The target is the bacterial chemotaxis protein CheW.

Target sequence: MTEQHQFCTFFLNDFFFGIDVCHVQEVIRYQEMTCVPLTPPDICGLMNLRGQIVTTIDLRCRLEMGAFSVKSISELEPEQLPYNVVIRTDNEVVSLLVDDIGDILEFTPDNFEPPPATLKGKLCQVLQGAYKVKDGFLLILDTEKVLEAKGGR

Starting binder sequence: SREIRYIIKKGDPRFRALQGEDVEEVIEEIRRQVEENPESPELFELYLKLVENEEFREELREAIEEVLETGRPVVLDMKYDPEKDEVTVKRRRR

A model of the two together, with the target as the first chain:
């Protein structure tokens, strides 16, 4: 039978991203966080998820696409708040702060393509590849590379 | 708003039922964790509504069974509408 891969999708600026659901623990709306002094600018803070302490990464900042601002977020209506995409690896659980969440999408491996040639910079370095969708591409993030990357360098 | 998406998969330490069959232990652990570790008021309210909801119990049990049978992750989308006092649970794999 055809084996399909499921992706948790989300939006960041004008881009449409996916992460294989096997790396995703849960998705929740923005939560107030504990600031940690002297952390790099791409670390938003810490969340408490039912007793689990989770570092939250500003994915805009990590990918050099801007940054989420506490002031800007405080001005948003509840339905406009960003989301946490909580990912789990063998070694850690981390949240990625993203603009908005999309549907779960499925693709067969046969439709997987290299990243679009027009992509440059940090974004190009953290993609596994892409799938074609109606009006563009679903860009598949390599979670390991995202966690190893550092914004503002 | 009051929504959460769970990705349920084999070996998940959050769900002891994935090592056995007792979904009620998962529900009670969620209740205990929520009561001991309050999050935002909206998520706290969602969790309280979920643990008392029969549809959530059914969908969680079926999701766990599907994970154990197929070995593949199952997605649950959960939402609470406070205006209608209504919980929606959708399992996104069969």
């Amino acid at each position: 039978m055809t084996e399909q891969h499921q992706f948790c999708t989300f939006f960041l600026n004008d881009f449409f991203f996916g992460i294989d659901v096997c790396h995703v623990q849960e998705v929740i709306r923005y939560q107030e966080m504990t600031c940690v002094p002297l952390t790099p600018p791409d670390i938003c803070g810490l969340m408490n998820l039912r007793g689990q302490i989770v570092t939250t990464i500003d994915l805009r900042c990590r990918l050099e696409m801007g940054a989420f601002s506490v002031k800007s977020i405080s001005e948003l209506e509840p339905e406009q708040l960003p989301y946490n995409v909580v990912i789990r690896t063998d070694n850690e659980v981390v949240s990625l702060l993203v603009d908005d969440i999309g549907d779960i999408l499925e693709f067969t491996p046969d439709n997987f393509e290299p990243p679009p040639a027009t992509l440059k910079g940090k974004l190009c370095q953290v993609l596994q590849g892409a799938y074609k969708v109606k009006d563009g591409f679903l860009l598949i993030l390599d979670t390991e590379k995202v966690l190893e990357a550092k914004g503002g360098r | 708003s009051r929504e959460i998406r769970y990705i349920i998969k084999k070996g998940d330490p959050r769900f002891r039922a994935l090592q056995g069959e007792d979904v009620e232990e998962v529900i009670e652990e969620i209740r205990r964790q929520v009561e001991e570790n309050p999050e935002s008021p909206e998520l706290f309210e969602l969790y309280l509504k979920l643990v008392e909801n029969e549809e959530f119990r059914e969908e969680l049990r079926e999701a766990i069974e599907e994970v154990l049978e197929t070995g593949r992750p199952v997605v649950l989308d959960m939402k609470y509408d406070p205006e209608k006092d209504e919980v929606t649970v959708k399992r996104r794999r069969r």

All structures and outcomes here come from computational predictions of the binding interface, and none is measured.

## Variant 1

What does Lys9Glu/Glu39Asp do to the starting binder? It brings a large predicted loss, and the complex can no longer be modelled reliably. In the incumbent, loop residue Lys9 hydrogen-bonds to the target backbone at Val21, Cys22 and Val24, while Glu39 reaches the backbone of target Arg50. Glutamate cannot replace lysine as a donor, and aspartate has less reach, so either swap could be responsible.

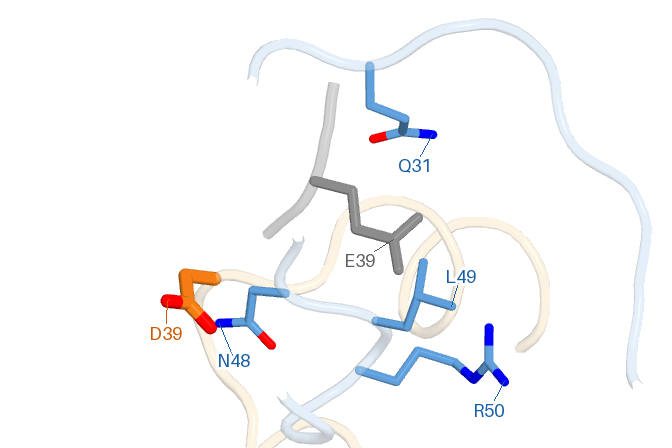
Glu39Asp, overlaid on the incumbent's pose near target Gln31, Asn48, Leu49 and Arg50, with the old side chain gray, the new one orange and target residues blue. The close-ups each come from a single predicted structure, whose polar contacts are dashed; some don't hold up in repeat predictions, and the text doesn't count them.

## Variant 2

How does Glu3Asp/Asn37Ala fare? Predicted affinity is essentially unchanged, so the incumbent stays. On the first strand, Asp3 preserves the salt bridge to target Arg29 and the hydrogen bond to target Tyr83, though it no longer rests against that ring. Loop residue Ala37 only grazes target Arg50 and Gly51, where asparagine fitted closely. Binder Arg72 gains a salt bridge to target Glu106, which may offset the lost packing.

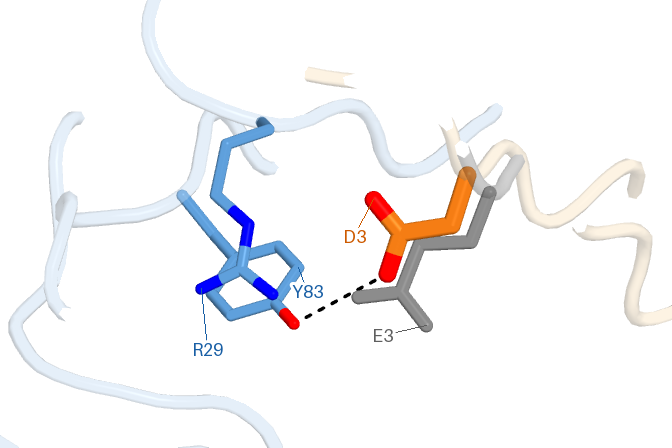
Glu3Asp beside target Arg29 and Tyr83.

## Variant 3

What follows from Arg5Tyr/Arg14Tyr? Predicted affinity falls, and the binder's placement becomes uncertain. The incumbent's Arg5 pairs backbones with target Val27 and lies across that residue and Ile104. Its Arg14, in a loop, forms a salt bridge with target Glu26. Tyrosine has neither arginine's charge nor its flexibility, but the paired swaps leave the cause open.

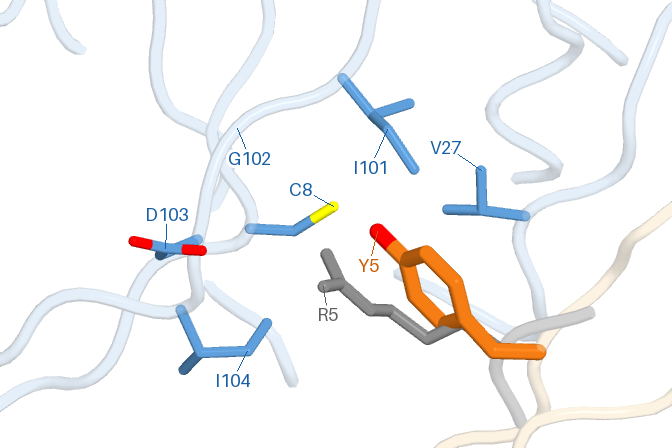
Arg5Tyr among target Val27, Ile101, Gly102 and Ile104.

## Variant 4

Does Ile30Leu, in the first helix, make a difference? It gives a predicted gain and becomes the incumbent. Isoleucine made no lasting contact with the target, and leucine merely brushes target Arg50. The bridge from binder Arg72 to target Glu106 appears again, but it accompanied no gain in variant 2. The contacts explain little here; leucine may simply suit the helix better.

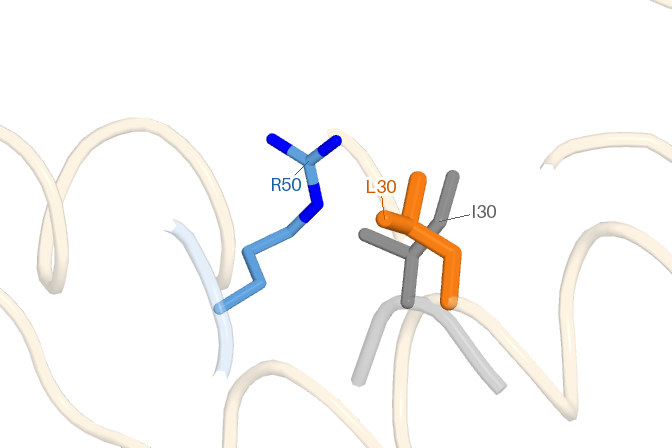
Ile30Leu near target Arg50.

## Variant 5

What happens with Tyr47Trp/Arg72Phe? The predicted gain is large, and both swaps are carried forward. In the second helix, Trp47 gives up tyrosine's hydrogen bond to target Arg50 but still lies against that residue. Its broader ring plausibly makes a better partner for arginine's flat, charged end. Loop residue Phe72 trades the bridge to target Glu106 for contact with target Thr2. Neither swap can take the credit alone.

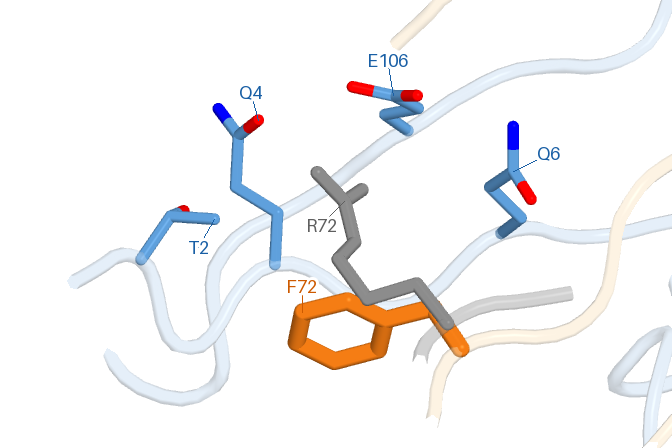
Arg72Phe near target Thr2, Gln4, Gln6 and Glu106.

## Variant 6

What is the effect of Leu43Ile, in the second helix? Predicted affinity falls sharply, and the swap is dropped. Leucine sits against target Ile28 and Gln31, whereas isoleucine touches Ile28 and Leu49. The two side chains are equal in size and similarly nonpolar, so shape probably matters. Branching next to the backbone may spoil the fit or strain the helix.

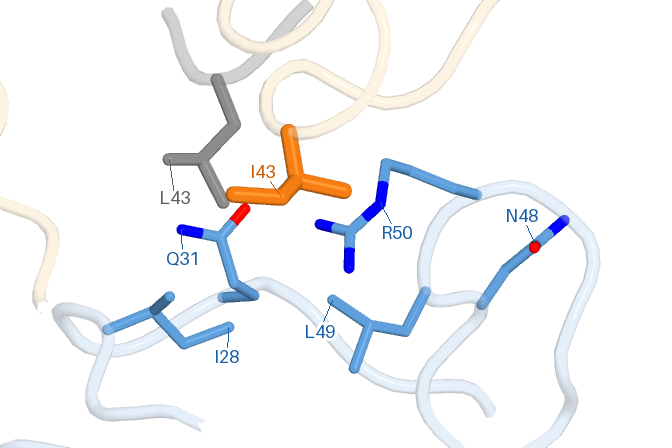
Leu43Ile among target Ile28, Gln31, Leu49 and Arg50.

## Variant 7

Where does Leu46Ala/Trp47Tyr lead? To a large predicted loss, leaving the incumbent in place. Tyr47 hydrogen-bonds to target Glu26 and Arg50, but binder Glu39 loses its hold on target Leu49 and Arg50. Position 46 has no persistent target contact in either form, so shrinking it might disturb the binder's own core. The result fits a preference for tryptophan at 47 without isolating it.

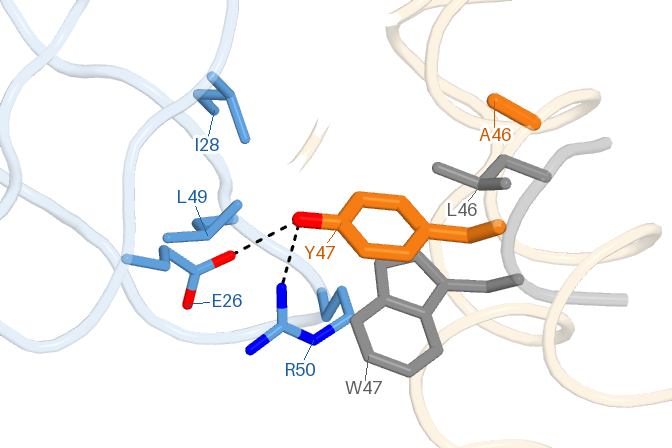
Leu46Ala/Trp47Tyr near target Glu26, Ile28, Leu49 and Arg50.

## Variant 8

What does Arg5Tyr do by itself? It produces a large predicted loss and is discarded. Tyr5 retains arginine's contacts with target Val27, Gly102 and Ile104, and adds Ile101. Elsewhere, however, binder Ile4, Glu39 and Ser40 lose contacts with target Glu26, Leu49 and Gln31, respectively. The rigid ring may shift the binder's seating, which could also have contributed to variant 3.

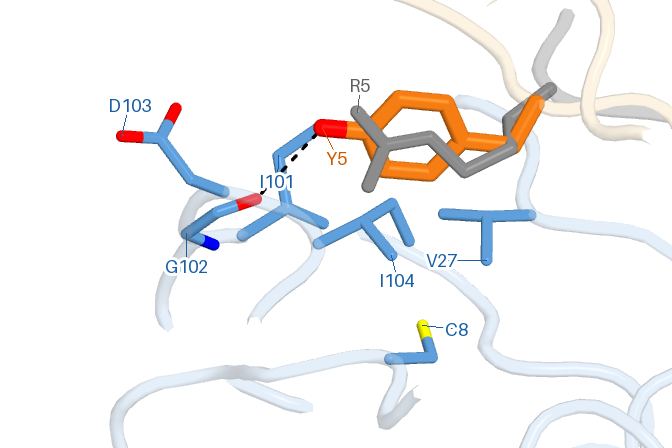
Arg5Tyr with target Cys8, Val27, Ile101, Gly102 and Ile104.

## Variant 9

How does the first strand take Ile4Glu/Tyr6Met? Predicted affinity drops steeply, with no dependable model of the complex, so neither swap is kept. The incumbent's Ile4 nestles against target Glu26 and Ile28, where glutamate would put a negative charge beside an acid and a nonpolar side chain. Tyr6 only skims the target, but losing its ring could matter too.

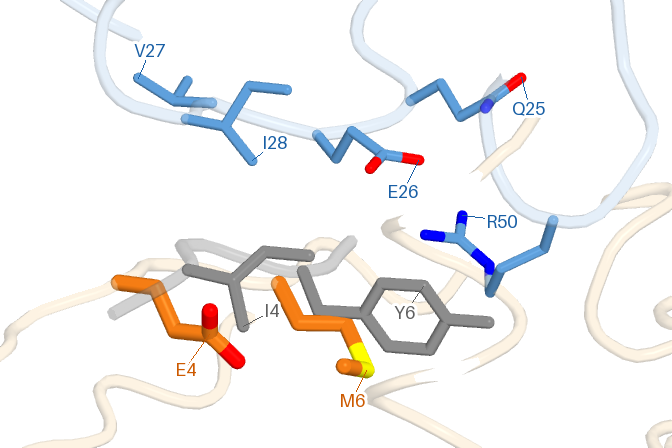
Ile4Glu/Tyr6Met, overlaid on the incumbent's pose beside target Gln25, Glu26, Ile28 and Arg50.

## Variant 10

And what of Tyr6Glu alone? This is a large predicted loss, again without a trustworthy binding arrangement. Tyrosine's faint contacts with target Gln25, Glu26 and Arg50 hardly account for it. Since both variants that remove this ring lose their pose, it may support the binder's strand. Glutamate could also be repelled by target Glu26. Tyr6 stays.

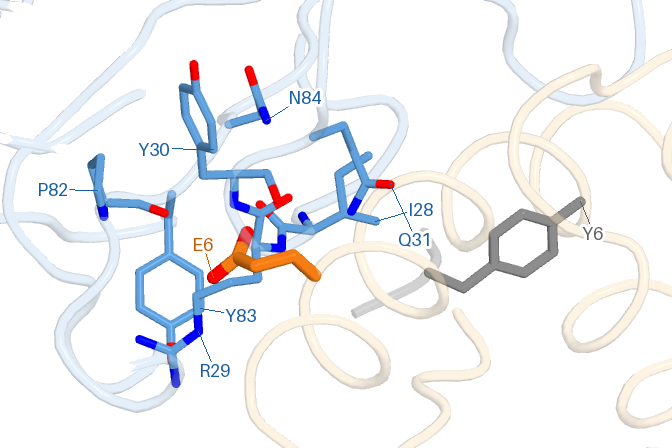
Tyr6Glu, overlaid on the incumbent's pose, with target Ile28, Arg29, Tyr30 and Tyr83.

## Variant 11

What comes of the loop swaps Glu39Gln/Arg92Ile? Predicted affinity rises, making this the new incumbent. Gln39 surrenders glutamate's salt bridge and hydrogen bond to target Arg50 and touches the area only lightly, while binder Ser40 gains a backbone hydrogen bond to target Gln31. Ile92 lies against target Ile104 as arginine did, perhaps as a better nonpolar match. Which swap helps is unresolved, but the salt bridge appears dispensable.

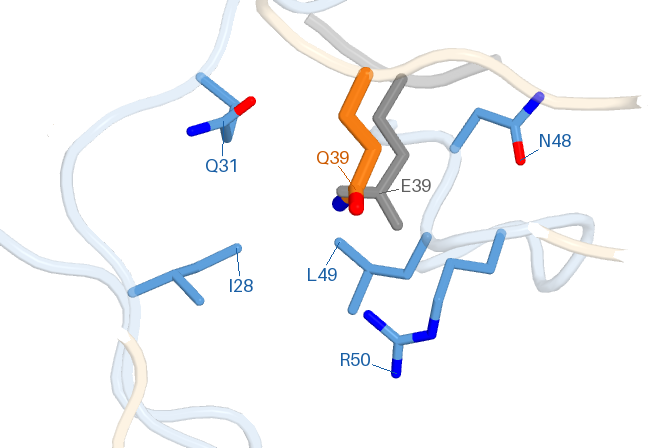
Glu39Gln among target Ile28, Gln31, Asn48, Leu49 and Arg50.

## Variant 12

How does Ile7His/Arg14Tyr compare? The predicted loss is large, the docking is unreliable, and the incumbent stands. Its Ile7 pairs backbones with target Gln25 and fits against target Val24, a setting that may suit polar histidine poorly. Tyr14 would ease charge repulsion from target Arg50 and Arg88 but forfeit the bridge to target Glu26. Both variants containing Arg14Tyr fare worse, though each includes another swap.

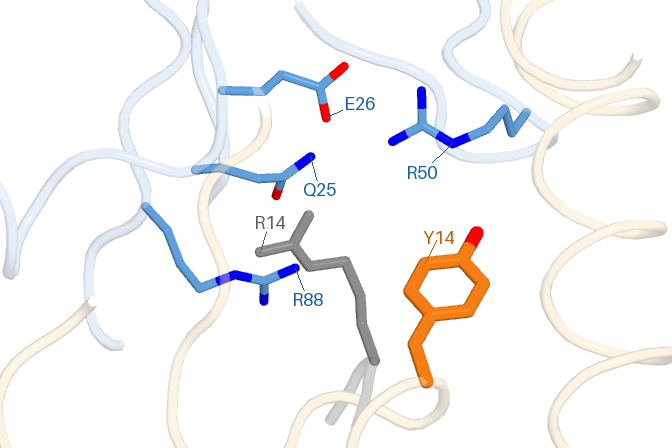
Arg14Tyr, overlaid on the incumbent's pose near target Gln25, Glu26, Arg50 and Arg88.

## Variant 13

What does the loop swap Ser40Arg bring? A predicted loss, so serine is retained. Arginine keeps the backbone hydrogen bond to target Gln31 and leans on that residue, but serine's side-chain hydrogen bond is gone. Farther away, binder Asp12 loses its salt bridge to target Arg88, and binder Ile4 leaves target Glu26. A small hydroxyl seems to fit here better than a long, charged chain.

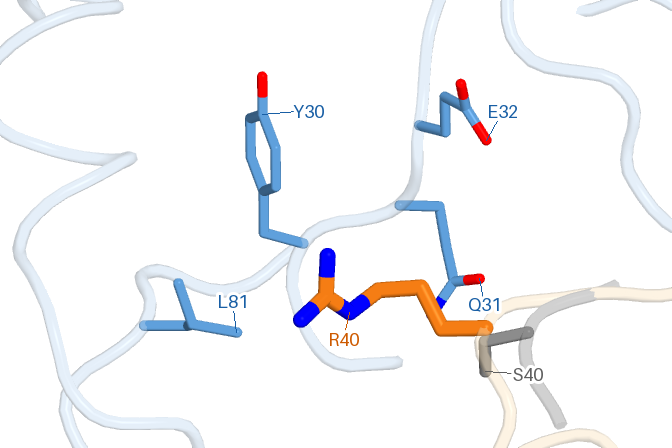
Ser40Arg near target Tyr30, Gln31, Glu32 and Leu81.

## Variant 14

What happens when the first helix receives Val34Asp? Predicted affinity falls a long way, and the swap is rejected. Valine presses against target Arg50, while aspartate scarcely reaches it and forms no salt bridge despite its opposite charge. Binder Ser40 also loses its backbone hydrogen bond to target Gln31. This position probably needs nonpolar packing, and aspartate may also weaken the helix.

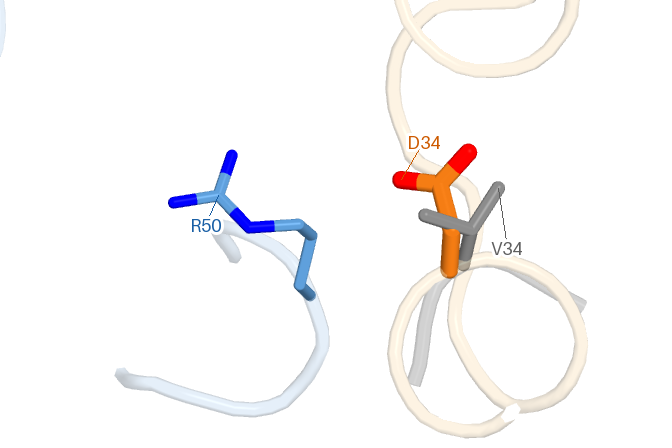
Val34Asp beside target Arg50.

## Variant 15

What is the result of Lys9His/Pro73Phe, both in loops? A large predicted loss keeps the incumbent ahead. His9 still hydrogen-bonds to the target backbone, at Val21 and Val24 instead of Cys22 and Val24. Phe73 keeps proline's contact with target Val21 but exchanges Cys22 for Gln6. Binder Ser40 loses its hydrogen bonding to target Gln31, and binder Ile92 leaves target Ile104, suggesting that one or both rings displace the binder.

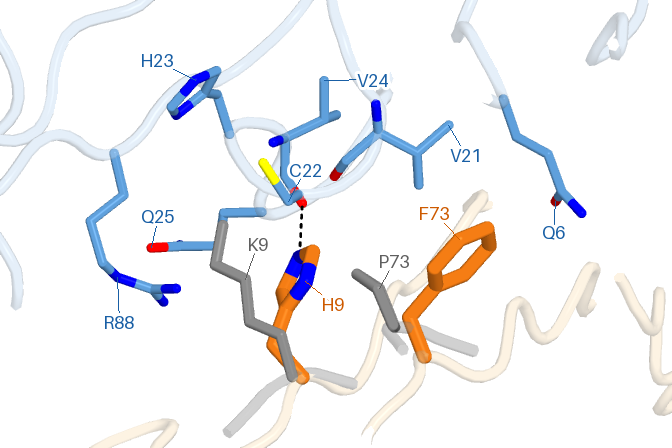
Lys9His/Pro73Phe near target Gln6, Val21, Cys22 and Val24.

## What the predictions favor

The best design is variant 11, which carries Ile30Leu/Glu39Gln/Tyr47Trp/Arg72Phe/Arg92Ile. Its interface is confidently modelled, and it shows a large predicted gain over the start.

Final binder sequence: SREIRYIIKKGDPRFRALQGEDVEEVIEELRRQVEENPQSPELFELWLKLVENEEFREELREAIEEVLETGFPVVLDMKYDPEKDEVTVKRIRR

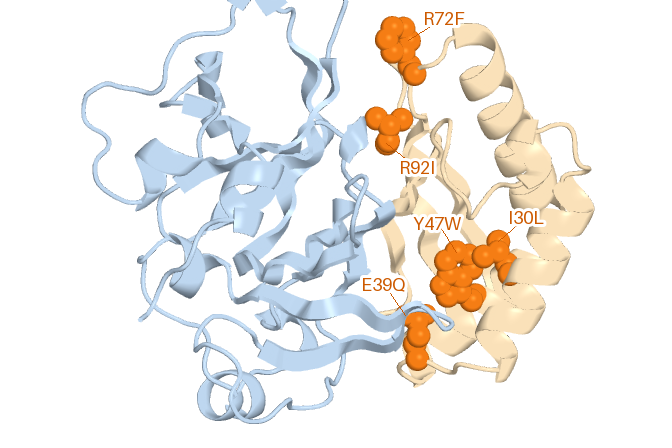
The final complex, with the target pale blue, the binder pale orange and side chains that differ from the start as orange spheres.

The predictions favor a binder whose first strand pairs with target Gln25 and Val27 through positions 7 and 5. Along that strand they favor flexible arginine at 5, an aromatic ring at 6 and, on evidence from paired swaps only, isoleucine at 4 and 7. With the same caveat, binder Lys9 suits the target backbone around Cys22 and Val24, binder Arg14 suits target Glu26, and compact Pro73 suits target Val21 and Cys22.

Around target Arg50, packing appears to count for more than opposite charge. The preferred binder has Val34 and Trp47 against it, with Leu30 and neutral Gln39 nearby. Target Ile28 is best met by leucine at binder position 43, target Gln31 by a small hydroxyl at 40, and target Ile104 by nonpolar side chains at 75 and 92. The individual contributions of Gln39, Trp47, Phe72 and Ile92 remain unknown.

The predictions argue against acids at binder positions 6 and 34, and possibly 4 and 9, as well as tyrosine at 5, isoleucine at 43 and arginine at 40. They also discourage judging a swap by its own contacts, since a side chain can gain a neighbour while the interface loosens elsewhere.